# Changing a nanobody against a putative transcriptional regulator

A glutamine stood out at this site, a helical residue able both to donate and to accept hydrogen bonds. Around it, the target, a putative transcriptional regulator, offered aliphatic side chains, threonines and charged residues. The binder was a nanobody. All structures and binding outcomes described here were computed rather than measured.

Target sequence: MGSYFVYDQIKKEELIRSLTDQLTVLRTKAEVSQEQLALVIGISRQTYSTIETKKKQMSWQIYMALILYFNSNEKTKKLLHTIVEVPDGIKD

Starting nanobody: EVQLVESGGGLVQAGGSLRLSCAASGSGLNVDVMGWYRQAPGKQRVVVASILSSGTSSYSNSVKGRFTISRDNAKNTVYLQMNSLKPEDTAVYYCWLFDRSDNVYWGQGTQVTVSS

This is the structural model for those sequences.
């Protein structure tokens, strides 16, 4: 009980890639800019842009923040569960 | 009742092209997001591409630069132009859509087979 989000590095990379591939659609569906989303999750706009354009892989901490954001946003919750592999224990 | 009808699948040699179409119909249908996923035998489904009504799109890394998703909003139709096809693209391709009420629908699939 309480082992949610405990994954080996290979699985974390698969989860991160699944989300990264769909970030542009998810963010646009949420109706927020890169700047706004970066502010919400506590990183710079430039850092967010390098992640969304796939120039740099997000950290696991950024991944968890983005999943929480999209799963808590009614505009994106159901879409997230449809187009992204979501960690065990996240409910739509 | 919402119906999704895919077409355009078939057998093609590596390096070739195919264009998939998926027409959505239904009473009161207000389409928001459309897209494609694929499933190869014995493998999990993989989302290939998605597109908003605005035209904003996302692609899986495996198809980026080779596949292009597009849509005709007046016809509630989504397309997938598949160029430079590889044997690893062999799969059943399913279209899917979200309406503006967050209902999700998906089609019955069309087979794409890429021979080497």
């Amino acid at each position: 009980m309480g082992s949610y989000f405990v994954y080996d590095q290979i699985k974390k990379e698969e989860l991160i890639r699944s989300l990264t591939d769909q970030l542009t659609v998810l963010r646009t569906k949420a109706e927020v800019s890169q700047e706004q989303l970066a502010l919400v999750i506590g990183i710079s706009r430039q850092t967010y842009s390098t992640i969304e354009t796939k120039k740099k892989q997000m950290s696991w901490q950024i991944y968890m923040a983005l999943i929480l954001y999209f799963n808590s946003n009614e505009k994106t919750k159901k879409l997230l569960h449809t187009i992204v592999e979501v960690p065990d224990g996240i409910k739509d | 009742e919402v119906q999704l009808v895919e077409s355009g699948g078939g057998l093609v040699q590596a390096g070739g092209s195919l264009r998939l179409s998926c027409a959505a119909s239904g009473s009161g249908l207000n389409v928001d997001v459309m897209g494609w996923y694929r499933q190869a035998p014995g493998k999990q489904r993989v989302v290939v591409a998605s597109i908003l009504s605005s035209g904003t799109s996302s692609y899986s890394n495996s198809v980026k630069g080779r596949f292009t998703i597009s849509r005709d909003n007046a016809k509630n139709t989504v397309y997938l132009q598949m160029n430079s096809l590889k044997p690893e693209d062999t799969a059943v391709y399913y279209c899917w859509l979200f309406d503006r009420s967050d209902n999700v629908y998906w089609g019955q699939g069309t087979q794409v087979t890429v021979s080497s």

Numbering is sequential along each chain and follows no antibody scheme. The glutamine, Q22, shared a helical stretch of the target with D21, T24, V25, T28 and K29, while a second stretch carried K78, L79, T82 and I83. The nanobody's CDR2 faced the first and its CDR3 the second. Each variant was made from the current lead, initially the starting nanobody, and compared with it.

## 1. Position 58

The complex with the variant carrying S to A at position 58 was predicted to be tighter than the starting complex. In CDR2, serine had packed against the target's Q22 and V25 and hydrogen-bonded to the V25 backbone. Alanine kept the packing without the bond, and the binder's D102 gained packing against target K78. A methyl group may suit this spot because it costs less to remove from water than a hydroxyl. This variant became the current lead.

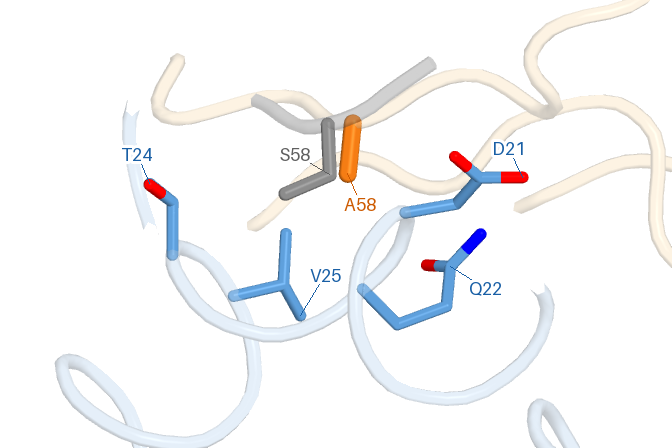
S to A at position 58 near target Q22 and V25, with the old side chain gray, the new one orange and target residues blue. Each close-up shows one of several predicted models, with close polar atoms joined by dashes; the text goes by what most predictions agree on, which may be fewer bonds.

## 2. Position 50

Bottom line on S to D at position 50: improved predicted binding. Serine at this CDR2 position had hydrogen-bonded to the target's Q22. Aspartate retained that bond and also packed against target I83, linking both helical stretches. Its extra reach, with a carboxylate well suited to accepting a bond from glutamine, plausibly explained the gain. The change was carried forward.

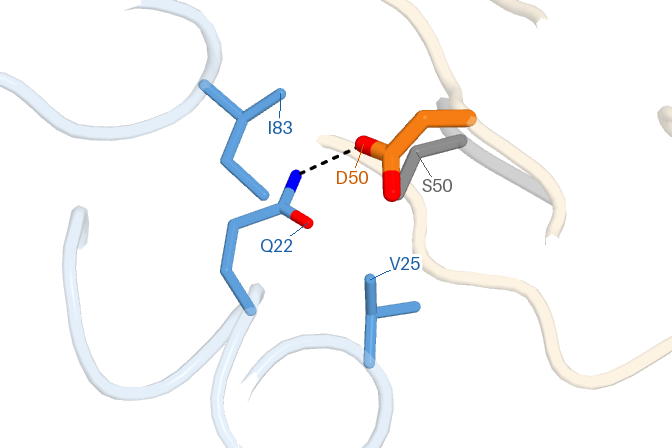
S to D at position 50, with target Q22, V25 and I83.

## 3. Positions 50, 57 and 96

Our model suggested that D to A at position 50, S to D at position 57 and W to L at position 96 together greatly hindered recognition of the target. Alanine gave up the bond to target Q22 and the packing on I83. In CDR3, tryptophan had covered the target's L79, T82 and I83, whereas leucine reached only T82. Position 57 remained marginal. Despite new contacts elsewhere, shrinking these interface side chains probably left the surface poorly filled, though no change was isolated. The lead stood.

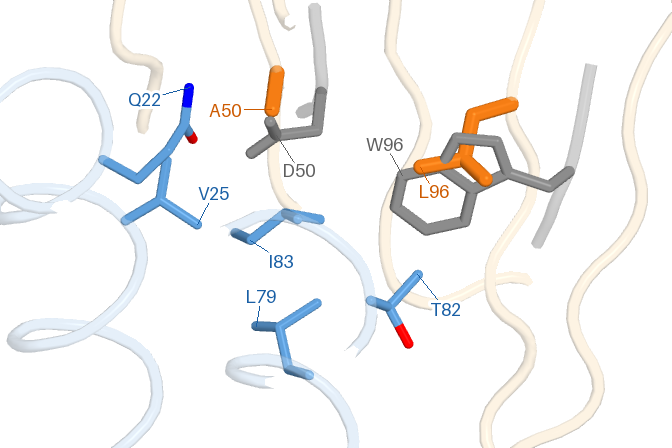
W to L at position 96 and D to A at position 50, with target Q22, L79, T82 and I83.

## 4. Position 54

The variant with S to N at position 54 was predicted to bind about as tightly as the current lead. Both small polar side chains only grazed the target's T28 from the edge of CDR2, so the exchange apparently had little to act on. It was not adopted.

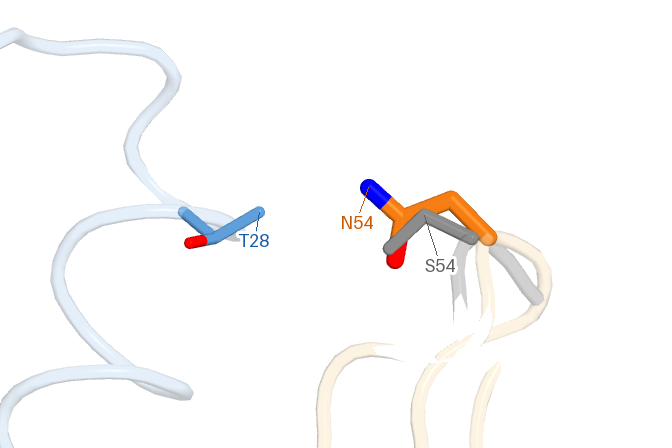
S to N at position 54, beside target T28.

## 5. Position 33

Bottom line on V to Y at position 33: much poorer predicted binding. The CDR1 valine had packed against the target's L79. Tyrosine also reached V25 and K29 and hydrogen-bonded to the K29 backbone. However, the binder's D50, T56 and N61 lost their packing on target I83, T24 and R17, respectively. The ring may have wedged neighboring surfaces apart, and valine stayed.

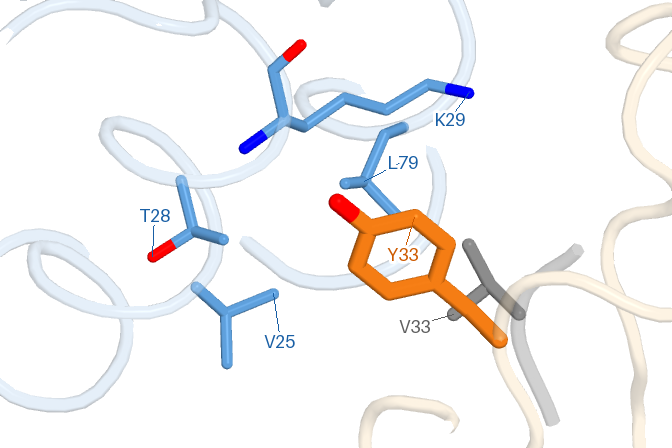
V to Y at position 33, with target V25, K29 and L79.

## 6. Positions 28, 54 and 98

Our model suggested that G to S at position 28, S to N at position 54 and F to L at position 98 together enhanced recognition of the target. Binder position 28, in CDR1, made no lasting contact either way, and position 54 still only brushed target T28. In CDR3, leucine kept phenylalanine's packing on target K78 and L79 but left T82, while the binder's V104 gained contact with K78.

A smaller hydrophobe may have let CDR3 settle better, but serine could also have influenced CDR1's shape, so the credit remained unassigned. All three changes entered the current lead.

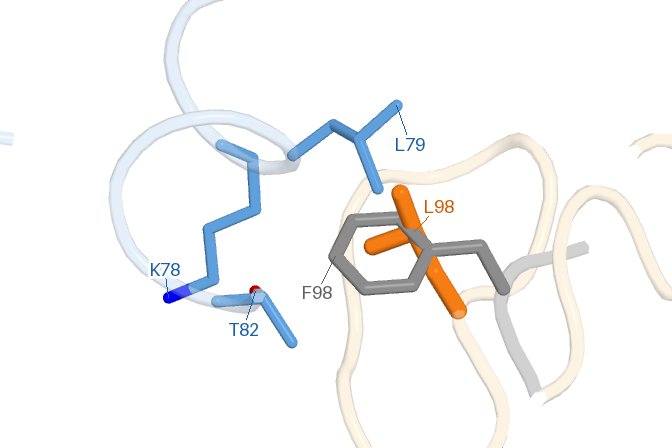
F to L at position 98, with target K78, L79 and T82.

## 7. Positions 52, 59 and 102

The complex with the variant combining L to F at position 52, Y to P at position 59 and D to Y at position 102 was predicted to be far weaker than the current lead's. Phenylalanine in CDR2 kept leucine's packing on target V25 and T28 but lost K29. Proline lost a faint contact with target D21, and residue 102 moved from target K78 to K75.

The nanobody shifted, gaining framework contacts with the target's E14, S18 and Q22 but losing others with L79, T82 and I83. Added bulk or a constrained backbone could have displaced it. The lead was retained.

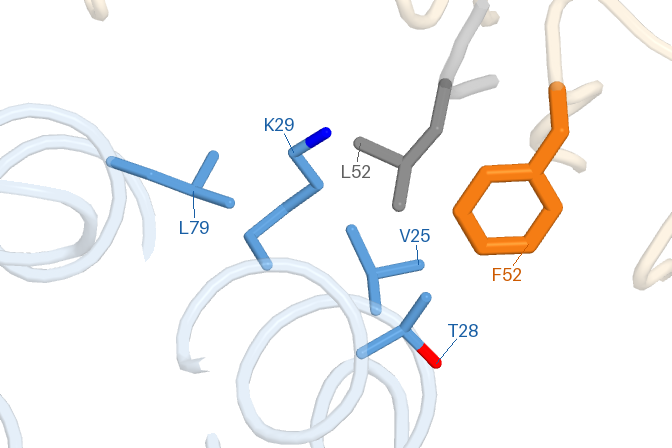
L to F at position 52, with target V25, T28 and K29.

## 8. Positions 52, 56 and 104

Bottom line on L to M at position 52, T to I at position 56 and V to I at position 104: much poorer predicted binding. Residues 52 and 104 kept their partners, but isoleucine at 56 touched only target T28, where threonine had also met T24 and V25. The binder's D50 lost target Q22 and I83, and its V33 lost L79. Even these modest changes in shape apparently unsettled the wider interface, and none was kept.

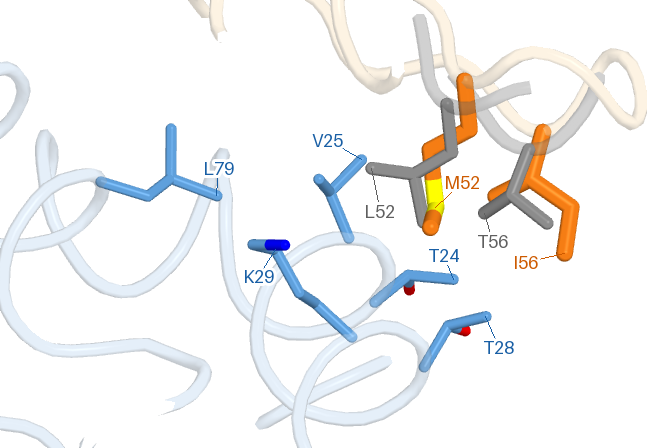
L to M at position 52 and T to I at position 56, with target T24, V25, T28 and K29.

## 9. Position 50

Our model suggested that D to I at position 50 hindered recognition of the target. Isoleucine packed broadly against target Q22, V25, L79 and I83 but could not hydrogen-bond to Q22. Neighboring contacts rearranged, with the binder's V33 trading target L79 for K29 and its T56 losing T24 and V25. The extra hydrophobic contact seemingly did not repay the lost bond and the disturbance. Aspartate stayed.

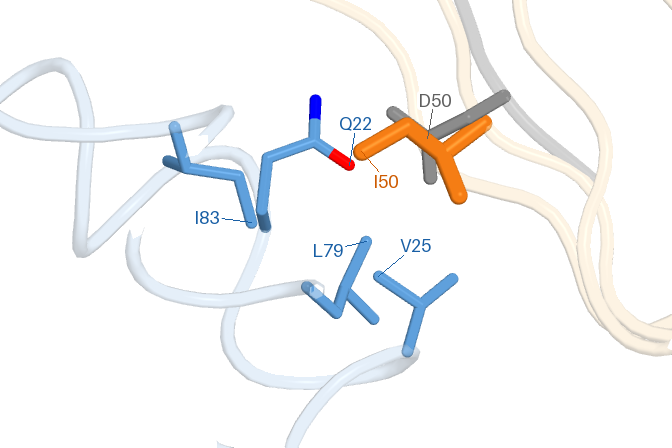
D to I at position 50, with target Q22, V25, L79 and I83.

## 10. Position 59

The variant with Y to A at position 59 was predicted to bind about as tightly as the current lead. Tyrosine and alanine alike made only glancing contact with the target's D21, suggesting that this CDR2 ring contributed little to the interface. The lead was unchanged.

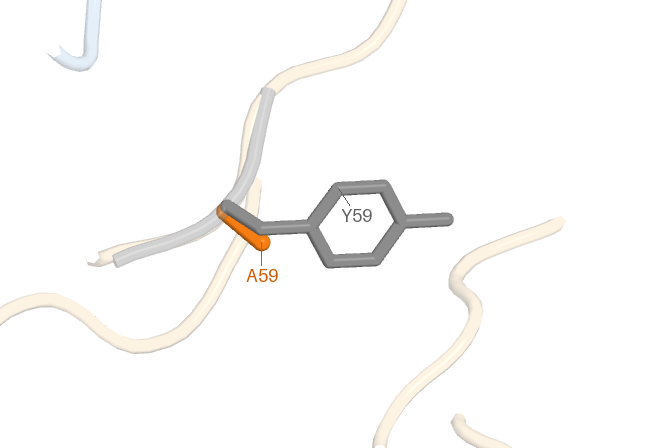
Y to A at position 59, with no target residue close enough to be drawn.

## 11. Position 33

Bottom line on V to Y at position 33, now in the updated lead: much poorer predicted binding. Tyrosine again extended valine's contact with target L79 to V25 and K29, this time without the backbone bond. The binder's D50, L52 and T56 lost packing on target I83, K29 and T24, respectively. The repeat supported the idea that a large ring crowded its neighbors here. Valine remained.

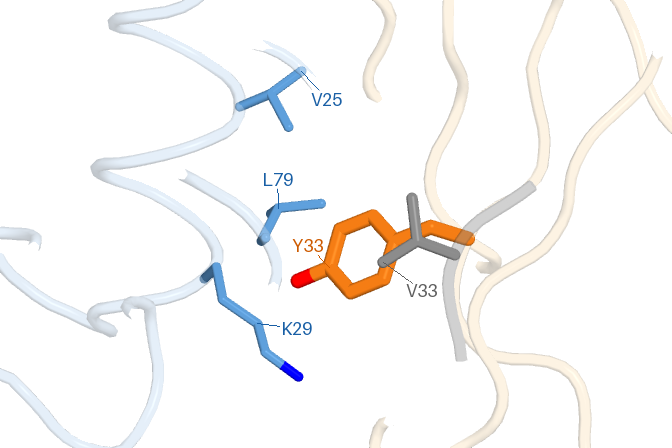
V to Y at position 33, beside target V25, K29 and L79.

## 12. Position 102

Our model suggested that D to S at position 102 hindered recognition of the target. The CDR3 aspartate had packed against the target's K78, whereas serine only skimmed K78 and E74. Shorter reach was a likely cause. Losing a negative charge near lysine may also have mattered, although no salt bridge had been modelled there. The change was dropped.

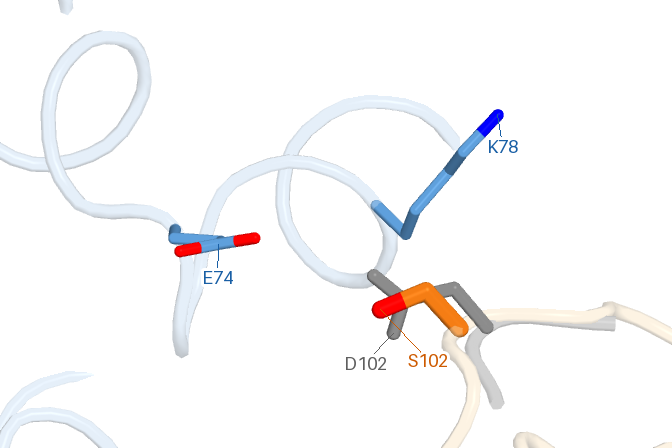
D to S at position 102, with target E74 and K78.

## 13. Positions 50, 54 and 58

The complex with the variant carrying D to S at position 50, N to S at position 54 and A to S at position 58 was predicted to be weaker than the current lead's. These changes restored the starting CDR2. S50 still bonded to target Q22 but no longer reached I83, and S54 lost its slight contact with target T28. S58 regained its bond to the target's V25 backbone, which apparently did not compensate. The result agreed with variants 1 and 2, and the lead stood.

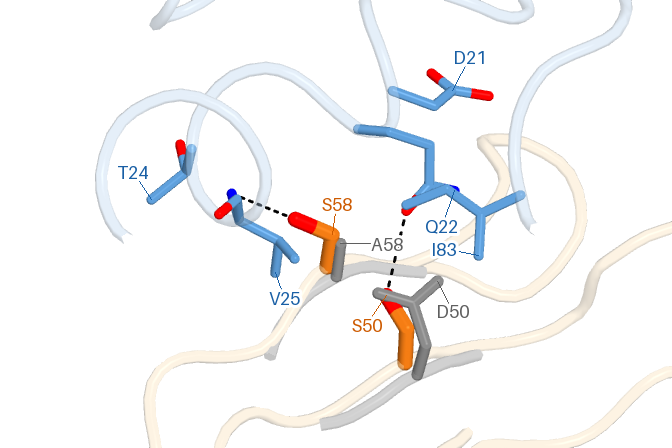
A to S at position 58 and D to S at position 50, with target Q22, V25 and I83.

## 14. Position 54

Bottom line on N to R at position 54: poorer predicted binding. Asparagine had only grazed the target's T28, and arginine found no stable partner. So small a difference in contacts did not explain the decline. Asparagine was kept.

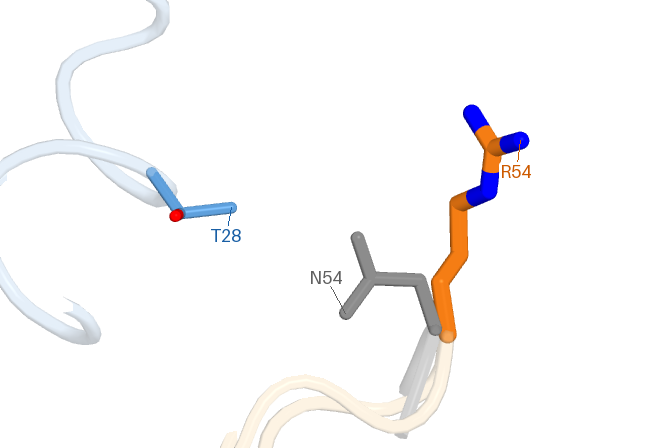
N to R at position 54, near target T28.

## 15. Positions 52, 98 and 102

Our model suggested that L to F at position 52, L to E at position 98 and D to T at position 102 together greatly hindered recognition of the target. The nanobody could not be placed reliably, so its new contacts were unknown. The replaced residues had packed against target V25, T28, K29, K78 and L79. Disturbing both helical stretches at once, including putting a charge where leucine had met L79, may have been too much. The lead was retained.

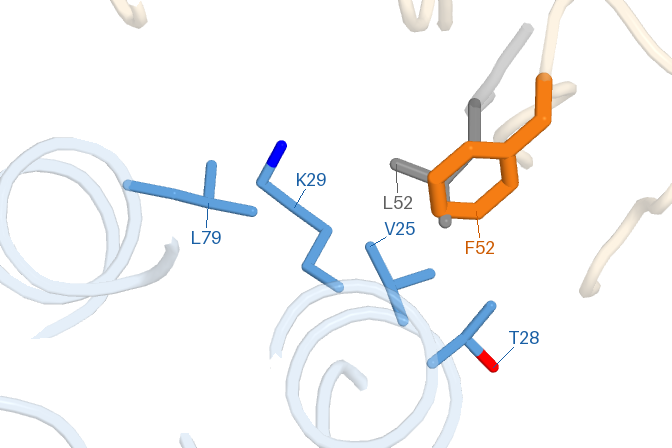
L to F at position 52, with target V25, T28 and K29.

## 16. Positions 50, 57 and 59

The variant with D to P at position 50, S to T at position 57 and Y to P at position 59 was predicted to bind less tightly than the current lead. P50 packed against target Q22, V25 and I83 but lacked aspartate's hydrogen bond. Residue 57 still only brushed target V25, and residue 59 drew away from D21. The binder's A58 gained a backbone bond to target Q22, while its T56 lost T24. The missing side-chain bond or the prolines' backbone constraints could have been responsible. These changes were not adopted.

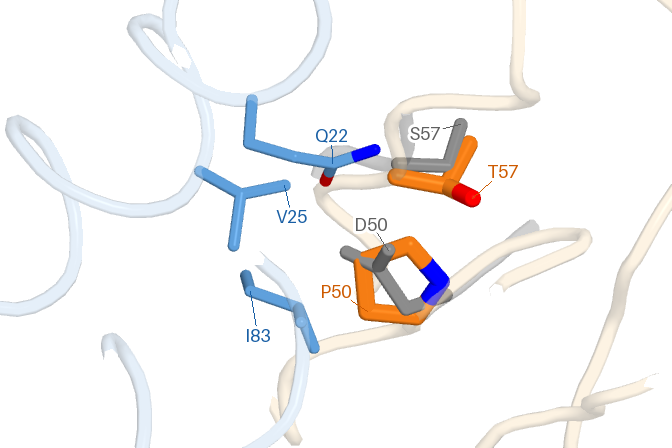
D to P at position 50 and S to T at position 57, with target Q22, V25 and I83.

## The final design and what the target favored

Variant 6 was the best overall, with a confidently modelled interface and far better predicted binding than the start. It carried G to S at position 28, S to D at 50, S to N at 54, A in place of S at 58, and F to L at 98.

Final nanobody: EVQLVESGGGLVQAGGSLRLSCAASGSSLNVDVMGWYRQAPGKQRVVVADILSNGTSAYSNSVKGRFTISRDNAKNTVYLQMNSLKPEDTAVYYCWLLDRSDNVYWGQGTQVTVSS

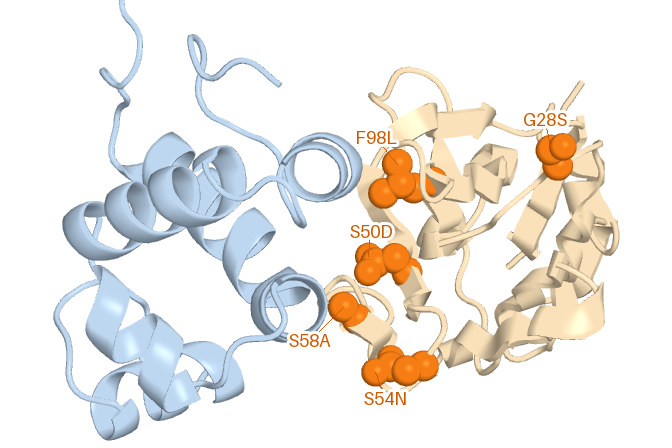
The whole final complex, with the target pale blue, the binder pale orange and side chains that differ from the start as orange spheres.

The predictions favored a binder that gave target Q22 a polar partner while fitting compact side chains around V25 and L79. Aspartate at binder position 50 did best, bonding to Q22 and reaching I83. Alanine was preferred to serine at 58, valine to tyrosine at 33, and aspartate to serine at 102, beside target K78.

The binder's L52 and T56 covered the first helical stretch, and its W96 and L98 gave the second hydrophobic packing, though these were changed only in combinations. Untested supports included the binder's D32, in a salt bridge with target K29, and framework residues Y37, V47 and N61. Binder position 59 tolerated alanine, and 54 accepted serine or asparagine.

The predictions argued against a bulky ring at binder position 33, a nonpolar residue at 50 and arginine at 54. Combinations containing phenylalanine at 52 or proline at 59 also fared poorly. Above all, they disfavored side chains that gained contacts at the expense of their neighbors' fit.